# Mutating a minibinder against Hydrophobic surface binding protein A

The target is Hydrophobic surface binding protein A from Aspergillus.

Target sequence: MLAKPLVTLLLATSASATRLQQRDAVTVLVDLYGIETDITALSTTLDSFDGTLNGAVNVEYAEIDLENGLNKAINDAIASDTFAAASSTRVTTSVTGLEPDILSILDKLVDNKAGFTSAGVVSIVLANLHSLQNLTDTLSVEIQAKVTATDKATIAAGTVGVDSAYASAIEAFS

Starting binder: MFTKEQKKELRKLVKKAMKEAGDKDYEAFNKIDWENINNYTLVLDLDSGGYFYIFDKDAELQLKFKVQ

Computed backbone of the complex, before any changes:
């Protein structure tokens, strides 16, 4: 309801998500903000995880939302043209800003291993970690293809640390 | 492209939506160059939690709040 008058005005003007040649970068930035929201929701859900099957279902829902957010960002990055230098900087800052948040949820997953064991879902968490690692790496590659050479190096460097954290979490659940 | 009349209506609607959402970042709202809002990118993303965004010409986020 709150958004309806805004939607009506935006549709009437064709001024929606598009303006100038920066449209592709803004689409990816919105996707990255959505991923941050999904990570926060997963983090909050892990903070409340009680080691029951019902608690594990809530974690799974939050994990699925994060996978969907990652897939959306991947698809939008693939569809995007290369970013102008200013846009490249903004996207790169957003990507590197997600890295501590990713590390934090991986730590929380590992910290809750006993709870996941009690819930009988360790194999599901392990599969989820492999899926998230694959999606995170794919998103990194697709964004690297659209940013400046300097920003590509920055993103690639951060991806090394994130991949190391995924490998550690995967080992903990293996 | 927004006409002059549409720019005035847009400014009012965004301010109203901020107030109804409980967003208090009126400094960010006032910093936006509403006369030249056609140089900004506006996004209403209802799929990822229902957020409204305004980005400047350099893709820097200027305003973000949840719409209901």
């Amino acid at each position: 309801m709150l958004a309806k008058p805004l939607v009506t005005l935006l549709l009437a003007t064709s001024a929606s998500a598009t303006r100038l040649q920066q449209r592709d970068a803004v689409t990816v930035l919105v996707d990255l903000y959505g991923i941050e929201t999904d990570i926060t929701a997963l983090s909050t859900t892990l903070d409340s995880f009680d080691g029951t099957l019902n608690g594990a279902v809530n974690v799974e829902y939050a994990e699925i939302d994060l996978e969907n957010g990652l897939n959306k960002a991947i698809n939008d990055a693939i569809a995007s043209d290369t970013f102008a230098a200013a846009s490249s900087t903004r996207v790169t800052t957003s990507v590197t800003g997600l890295e501590p948040d990713i590390l934090s949820i991986l730590d929380k997953l590992v910290d809750n291993k006993a709870g996941f064991t009690s819930a009988g879902v360790v194999s599901i968490v392990l599969a989820n970690l492999h899926s998230l690692q694959n999606l995170t790496d794919t998103l990194s590659v697709e964004i690297q293809a659209k940013v400046t050479a300097t920003d590509k190096a920055t993103i690639a460097a951060g991806t090394v640390g994130v991949d190391s954290a995924y490998a550690s979490a995967i080992e903990a659940f293996s | 492209m927004f006409t002059k009349e549409q720019k005035k209506e847009l400014r009012k609607l965004v301010k109203k939506a901020m107030k109804e959402a409980g967003d208090k970042d009126y400094e960010a709202f006032n910093k936006i160059d509403w006369e030249n809002i056609n140089n900004y990118t506006l996004v209403l993303d209802l799929d990822s939690g229902g957020y409204f965004y305004i980005f400047d010409k350099d893709a820097e986020l200027q305003l973000k709040f949840k719409v209901q």

All structures and outcomes here come from computation, not from binding measurements.

## The binder's loop and tail

Problem: Binder Lys57, in a loop, makes a backbone hydrogen bond with target Gln22. True or false: K57T would boost predicted affinity.

Solution: False; it stays level. Thr57 has no lasting target contact, while binder Met1 gains a backbone hydrogen bond with target Ser16, which may compensate. The starting design remains the incumbent, the best so far.

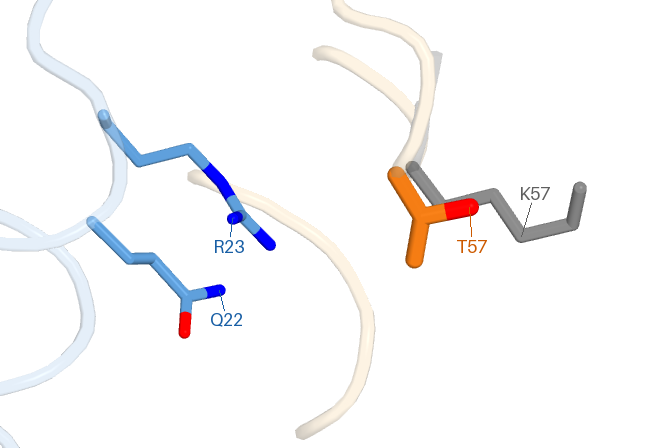
K57T beside target Gln22 and Arg23, with the old side chain gray, the new one orange and target residues blue. Dashes in these pictures mark polar contacts in a single prediction; the discussion ignores those that don't recur across predictions.

Problem: The binder's terminal Gln68 grazes target Met1 and Leu2. Would Q68L be expected to bind less well than the incumbent?

Solution: No, it is predicted to bind about as well and is not kept. Leu68 rests against target Met1, but contact between potentially mobile chain ends probably adds little.

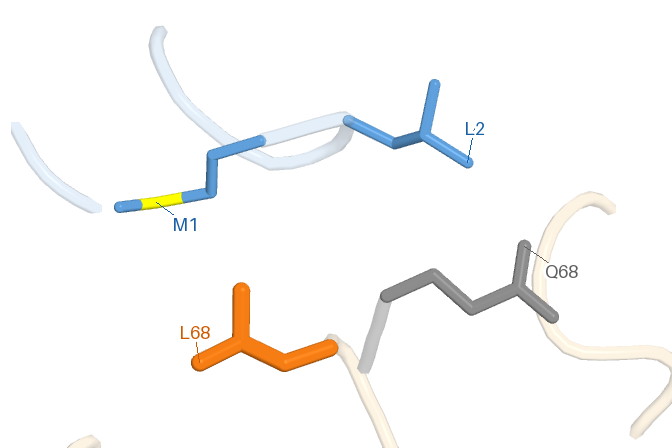
Q68L with target Met1 and Leu2.

## The sheet and neighbouring helices

Problem: Binder Tyr53, on the second strand, lies against target Val30 and Tyr33. Does Y53D improve or worsen modelled binding?

Solution: It worsens predicted binding sharply, and no reliable bound arrangement emerges. Aspartate probably fails because it replaces a broad ring with a small charged group on a hydrophobic patch.

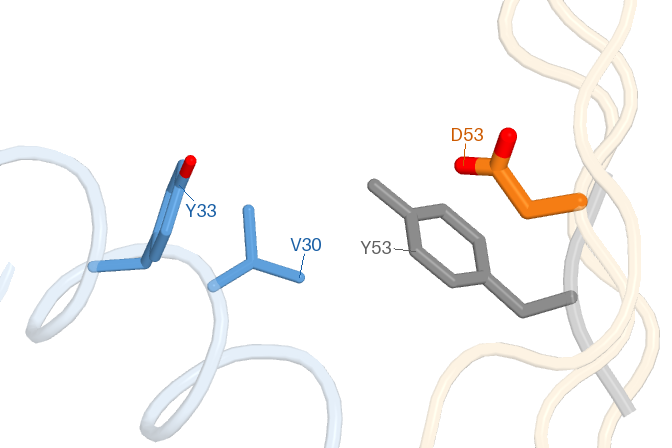
Y53D with target Val30 and Tyr33.

Problem: Binder Phe52, on the second strand, contacts target Leu10. Binder Ala59, in a loop, touches target Ser87 and makes a backbone hydrogen bond with target Gln22. True or false: F52Y/A59K would raise computed affinity.

Solution: False; predicted affinity falls steeply, and the binder cannot be placed with confidence. A buried hydroxyl at 52 or a crowded lysine at 59 could be responsible, but neither mutation is tested alone.

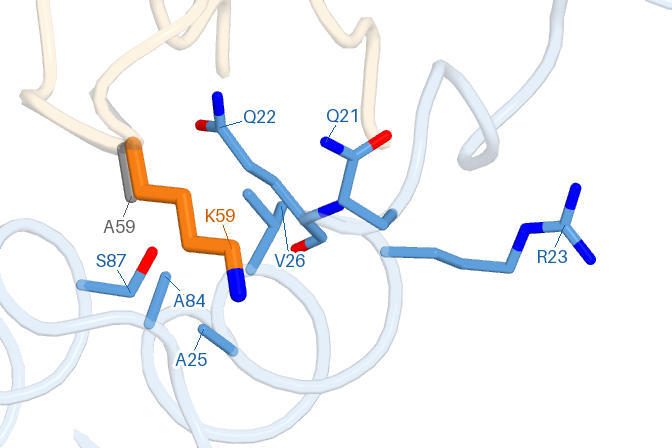
A59K, overlaid on the incumbent's pose, with target residues including Gln22, Val26 and Ser87.

Problem: Binder Tyr26, on the second helix, has no persistent target contact. Would Y26E weaken predicted binding?

Solution: No, modelled binding is about the same, and the incumbent stays. Glu26 also sits clear of the target, which likely explains why the added charge matters so little.

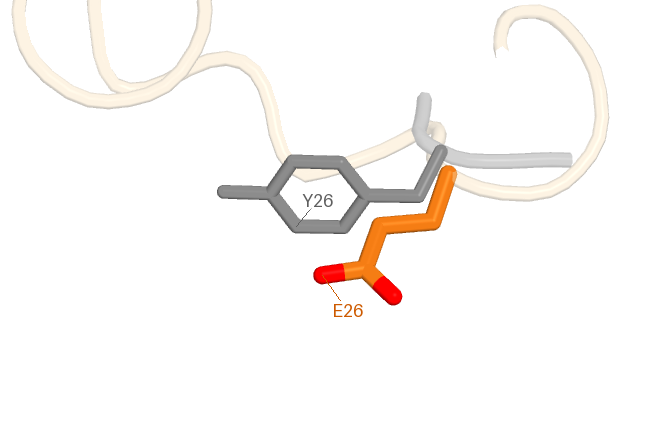
Y26E, with no target residue near enough to draw.

Problem: Binder Lys64, on the third strand, only brushes target Tyr33. Does K64R improve or worsen computed binding?

Solution: It improves it, the prediction says, and this design becomes the incumbent. Arg64 lies against target Tyr33 and hydrogen-bonds to target Thr37. Its flat guanidinium group plausibly suits both the ring and the hydroxyl better than lysine's amine does.

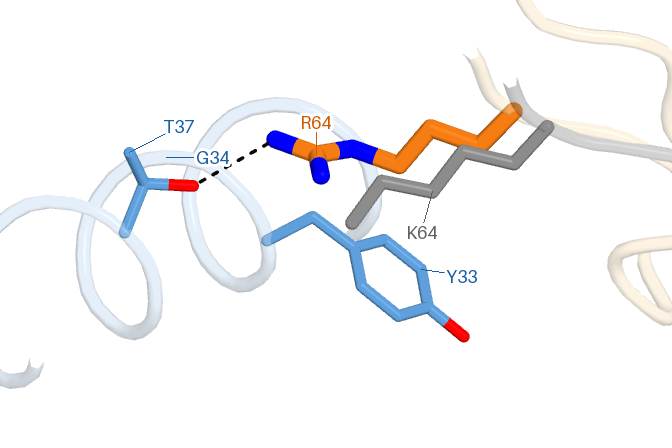
K64R with target Tyr33, Gly34 and Thr37.

Problem: Binder Thr41, on the first strand, hydrogen-bonds to target Gln22 and touches target Val26. True or false: T41D would strengthen modelled binding.

Solution: True; predicted affinity rises, and T41D is carried forward. Asp41 keeps the Val26 contact, rests against target Arg23, and forms salt bridges with target Arg19 and Arg23. Matching this positive patch seems to outweigh the lost hydrogen bond.

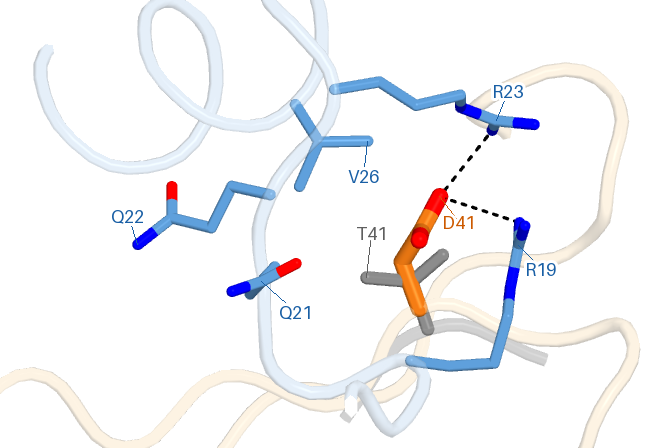
T41D with target residues including Arg19, Gln22, Arg23 and Val26.

Problem: Binder Val14, on the first helix, contacts target Leu6. Is the V14M design predicted to bind less well than the incumbent?

Solution: Yes, it is expected to bind less well and is dropped. Met14 still meets Leu6, so the contacts do not explain the decline. The longer, more flexible side chain may simply fit less neatly.

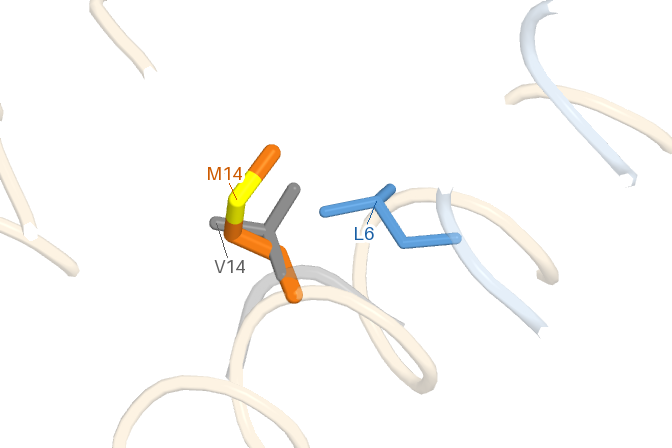
V14M with target Leu6.

Problem: Binder Tyr53 still covers target Val30 and Tyr33. Is Y53R expected to help or harm binding?

Solution: It greatly harms predicted binding, leaving no trustworthy model of the complex. Since both charges fail here, the patch probably needs an uncharged ring or similar nonpolar bulk.

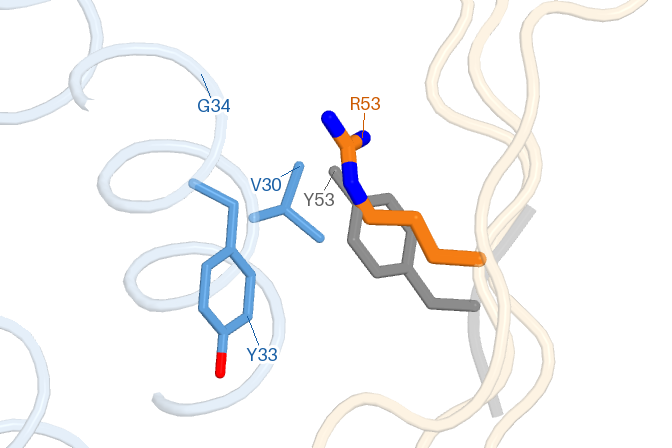
Y53R with target Val30, Tyr33 and Gly34.

## Around the first strand and first helix

Problem: Binder Ser48, in the loop after the first strand, scarcely reaches target Gly34 and Thr37. True or false: S48H would increase predicted affinity.

Solution: True; computed affinity goes up, giving a new incumbent. His48 settles against target Gly34, Thr37 and Asp38 and hydrogen-bonds to Asp38. The ring likely fills the room left by glycine while offering the carboxylate a polar partner.

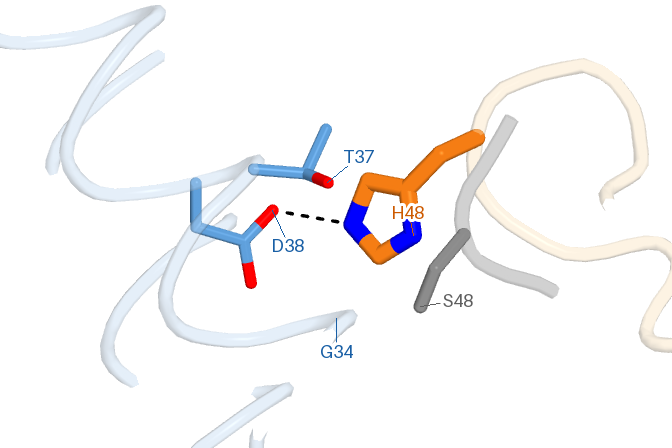
S48H with target Gly34, Thr37 and Asp38.

Problem: Binder Leu42, on the first strand, grazes target Leu10 and Leu20. Binder Gln62, on the third, makes no consistent target contact. Would L42V/Q62H be expected to bind less well than the incumbent?

Solution: No, it is predicted to bind better, and both mutations are kept. Val42 only skims target Leu10, and His62 stays out of contact. Elsewhere, binder Phe2 and Leu44 gain contact with target Leu10, binder His48 hydrogen-bonds to the target's Gly34 backbone, and binder Val43 loses its packing on target Val30. The benefit may be an indirect adjustment of fit, and neither mutation can be credited alone.

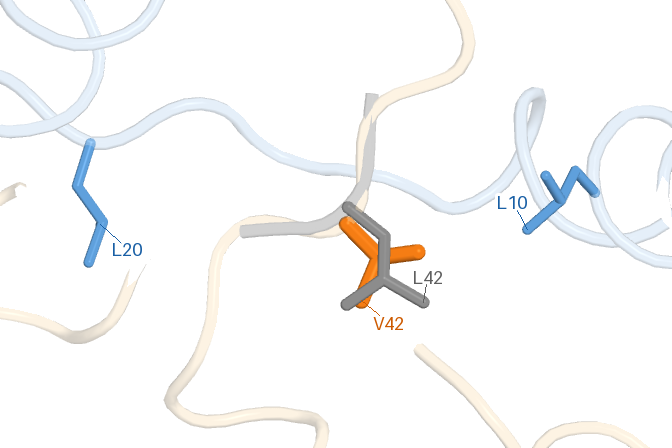
L42V with target Leu10 and Leu20.

Problem: Binder Leu10, on the first helix, sits against target Leu9. Does L10H improve or worsen predicted binding?

Solution: It worsens modelled binding and is discarded. His10 touches target Thr8 and Leu9, but the binder shifts. Binder Phe2 trades target Leu10 and Thr13 for Leu9 and Ala12, binder Gln6 leaves target Leu9, and binder Tyr40 gains a backbone hydrogen bond with target Arg19. A polar ring probably unsettles this leucine-rich contact.

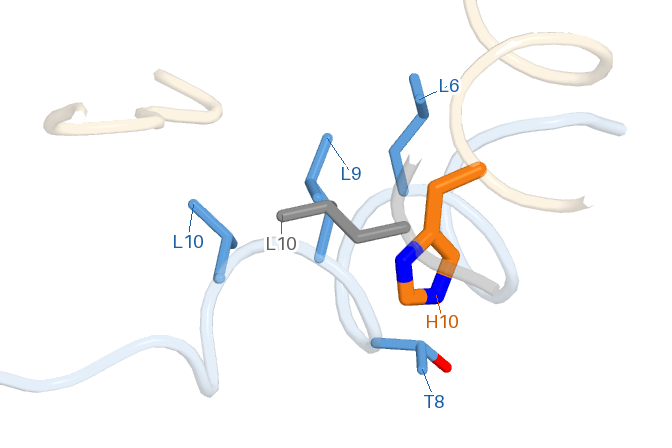
L10H with target Leu6, Thr8, Leu9 and Leu10.

Problem: Binder Gln6, on the same helix, also leans on target Leu9. True or false: Q6E would boost computed affinity.

Solution: False; predicted affinity holds level, so Gln6 stays. Glu6 keeps the Leu9 contact, presumably through the short carbon chain that both residues share.

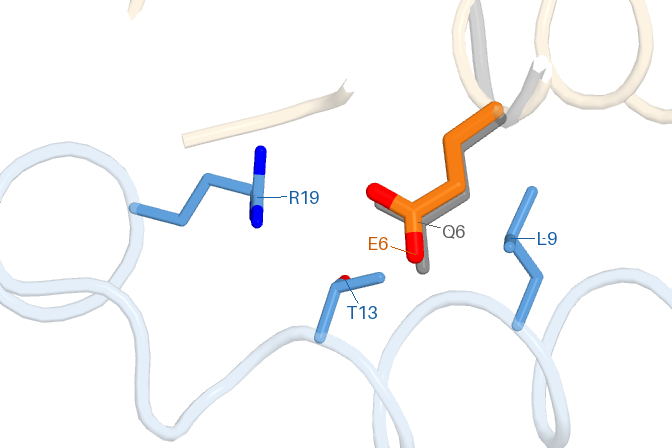
Q6E with target Leu9, Thr13 and Arg19.

Problem: Binder Val43, on the first strand, now lightly touches target Val26 and Val30. Would V43Q weaken modelled binding?

Solution: Yes, predicted binding is weaker, and Val43 stays. Gln43 does pack against target Val26, but a polar amide probably suits this hydrophobic surface poorly. Valine's preference for strands may also matter.

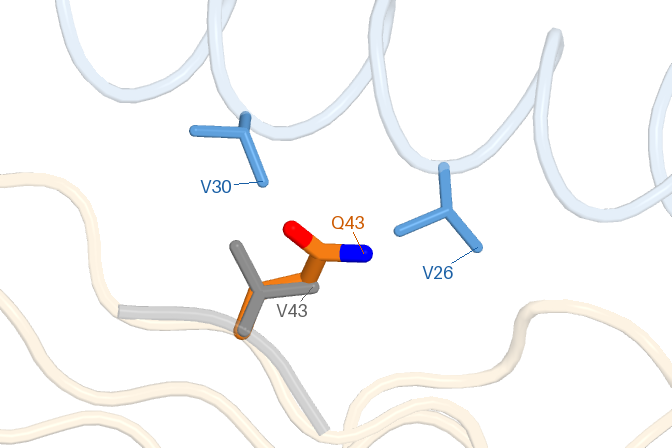
V43Q with target Val26 and Val30.

## Beside target Tyr33

Problem: Binder Leu61, in a loop, contacts target Tyr33. Can you tell whether L61I improves or worsens predicted binding to the target?

Solution: Neither; it looks neutral in the prediction and is not adopted. Ile61 preserves the Tyr33 contact, although binder Val67 parts from target Met1. Similar hydrophobic bulk apparently serves equally well.

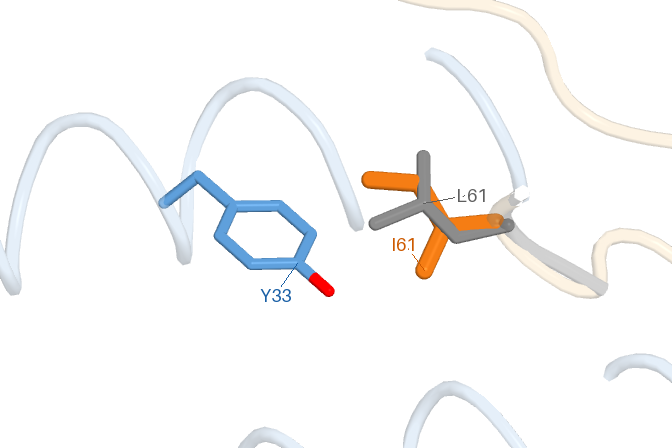
L61I with target Tyr33.

## What the target wants

The best design carries T41D/L42V/S48H/Q62H/K64R. Its modelled interface is confident, and it is predicted to bind far better than the starting binder.

Final binder: MFTKEQKKELRKLVKKAMKEAGDKDYEAFNKIDWENINNYDVVLDLDHGGYFYIFDKDAELHLRFKVQ

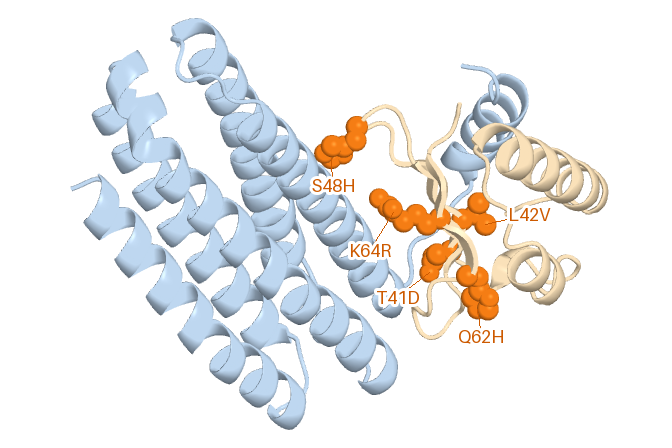
The final complex, with the target pale blue, the binder pale orange and side chains that differ from the start as orange spheres.

The predictions favor a hydrophobic centre. Binder Tyr53, Phe55 and Leu61 together cover target Val26, Leu29, Val30 and Tyr33, with binder Val43 close by. Binder Phe2, Leu10, Leu13, Val14, Leu44 and Phe52 meet the target's first helix around Leu6, Leu9 and Leu10. Of these binder residues, Phe2, Leu13, Leu44 and Phe55 are never mutated, so their importance is inferred from contacts.

Around that centre, the predictions favor matched polar side chains: binder Asp41 by target Arg23, binder His48 by target Gly34 and Asp38, and binder Arg64 by target Tyr33 and Thr37. Binder Glu60 pairs with target Arg90 in both the starting and final designs, though it too is untested. L42V/Q62H is supported only as a pair.

Binder positions 6, 26, 57, 61 and 68 tolerate the mutations tried without gain. The predictions argue most strongly against a charge at binder position 53 and against the F52Y/A59K combination. They also disfavor polar replacements for binder Leu10 and Val43, and methionine in place of binder Val14.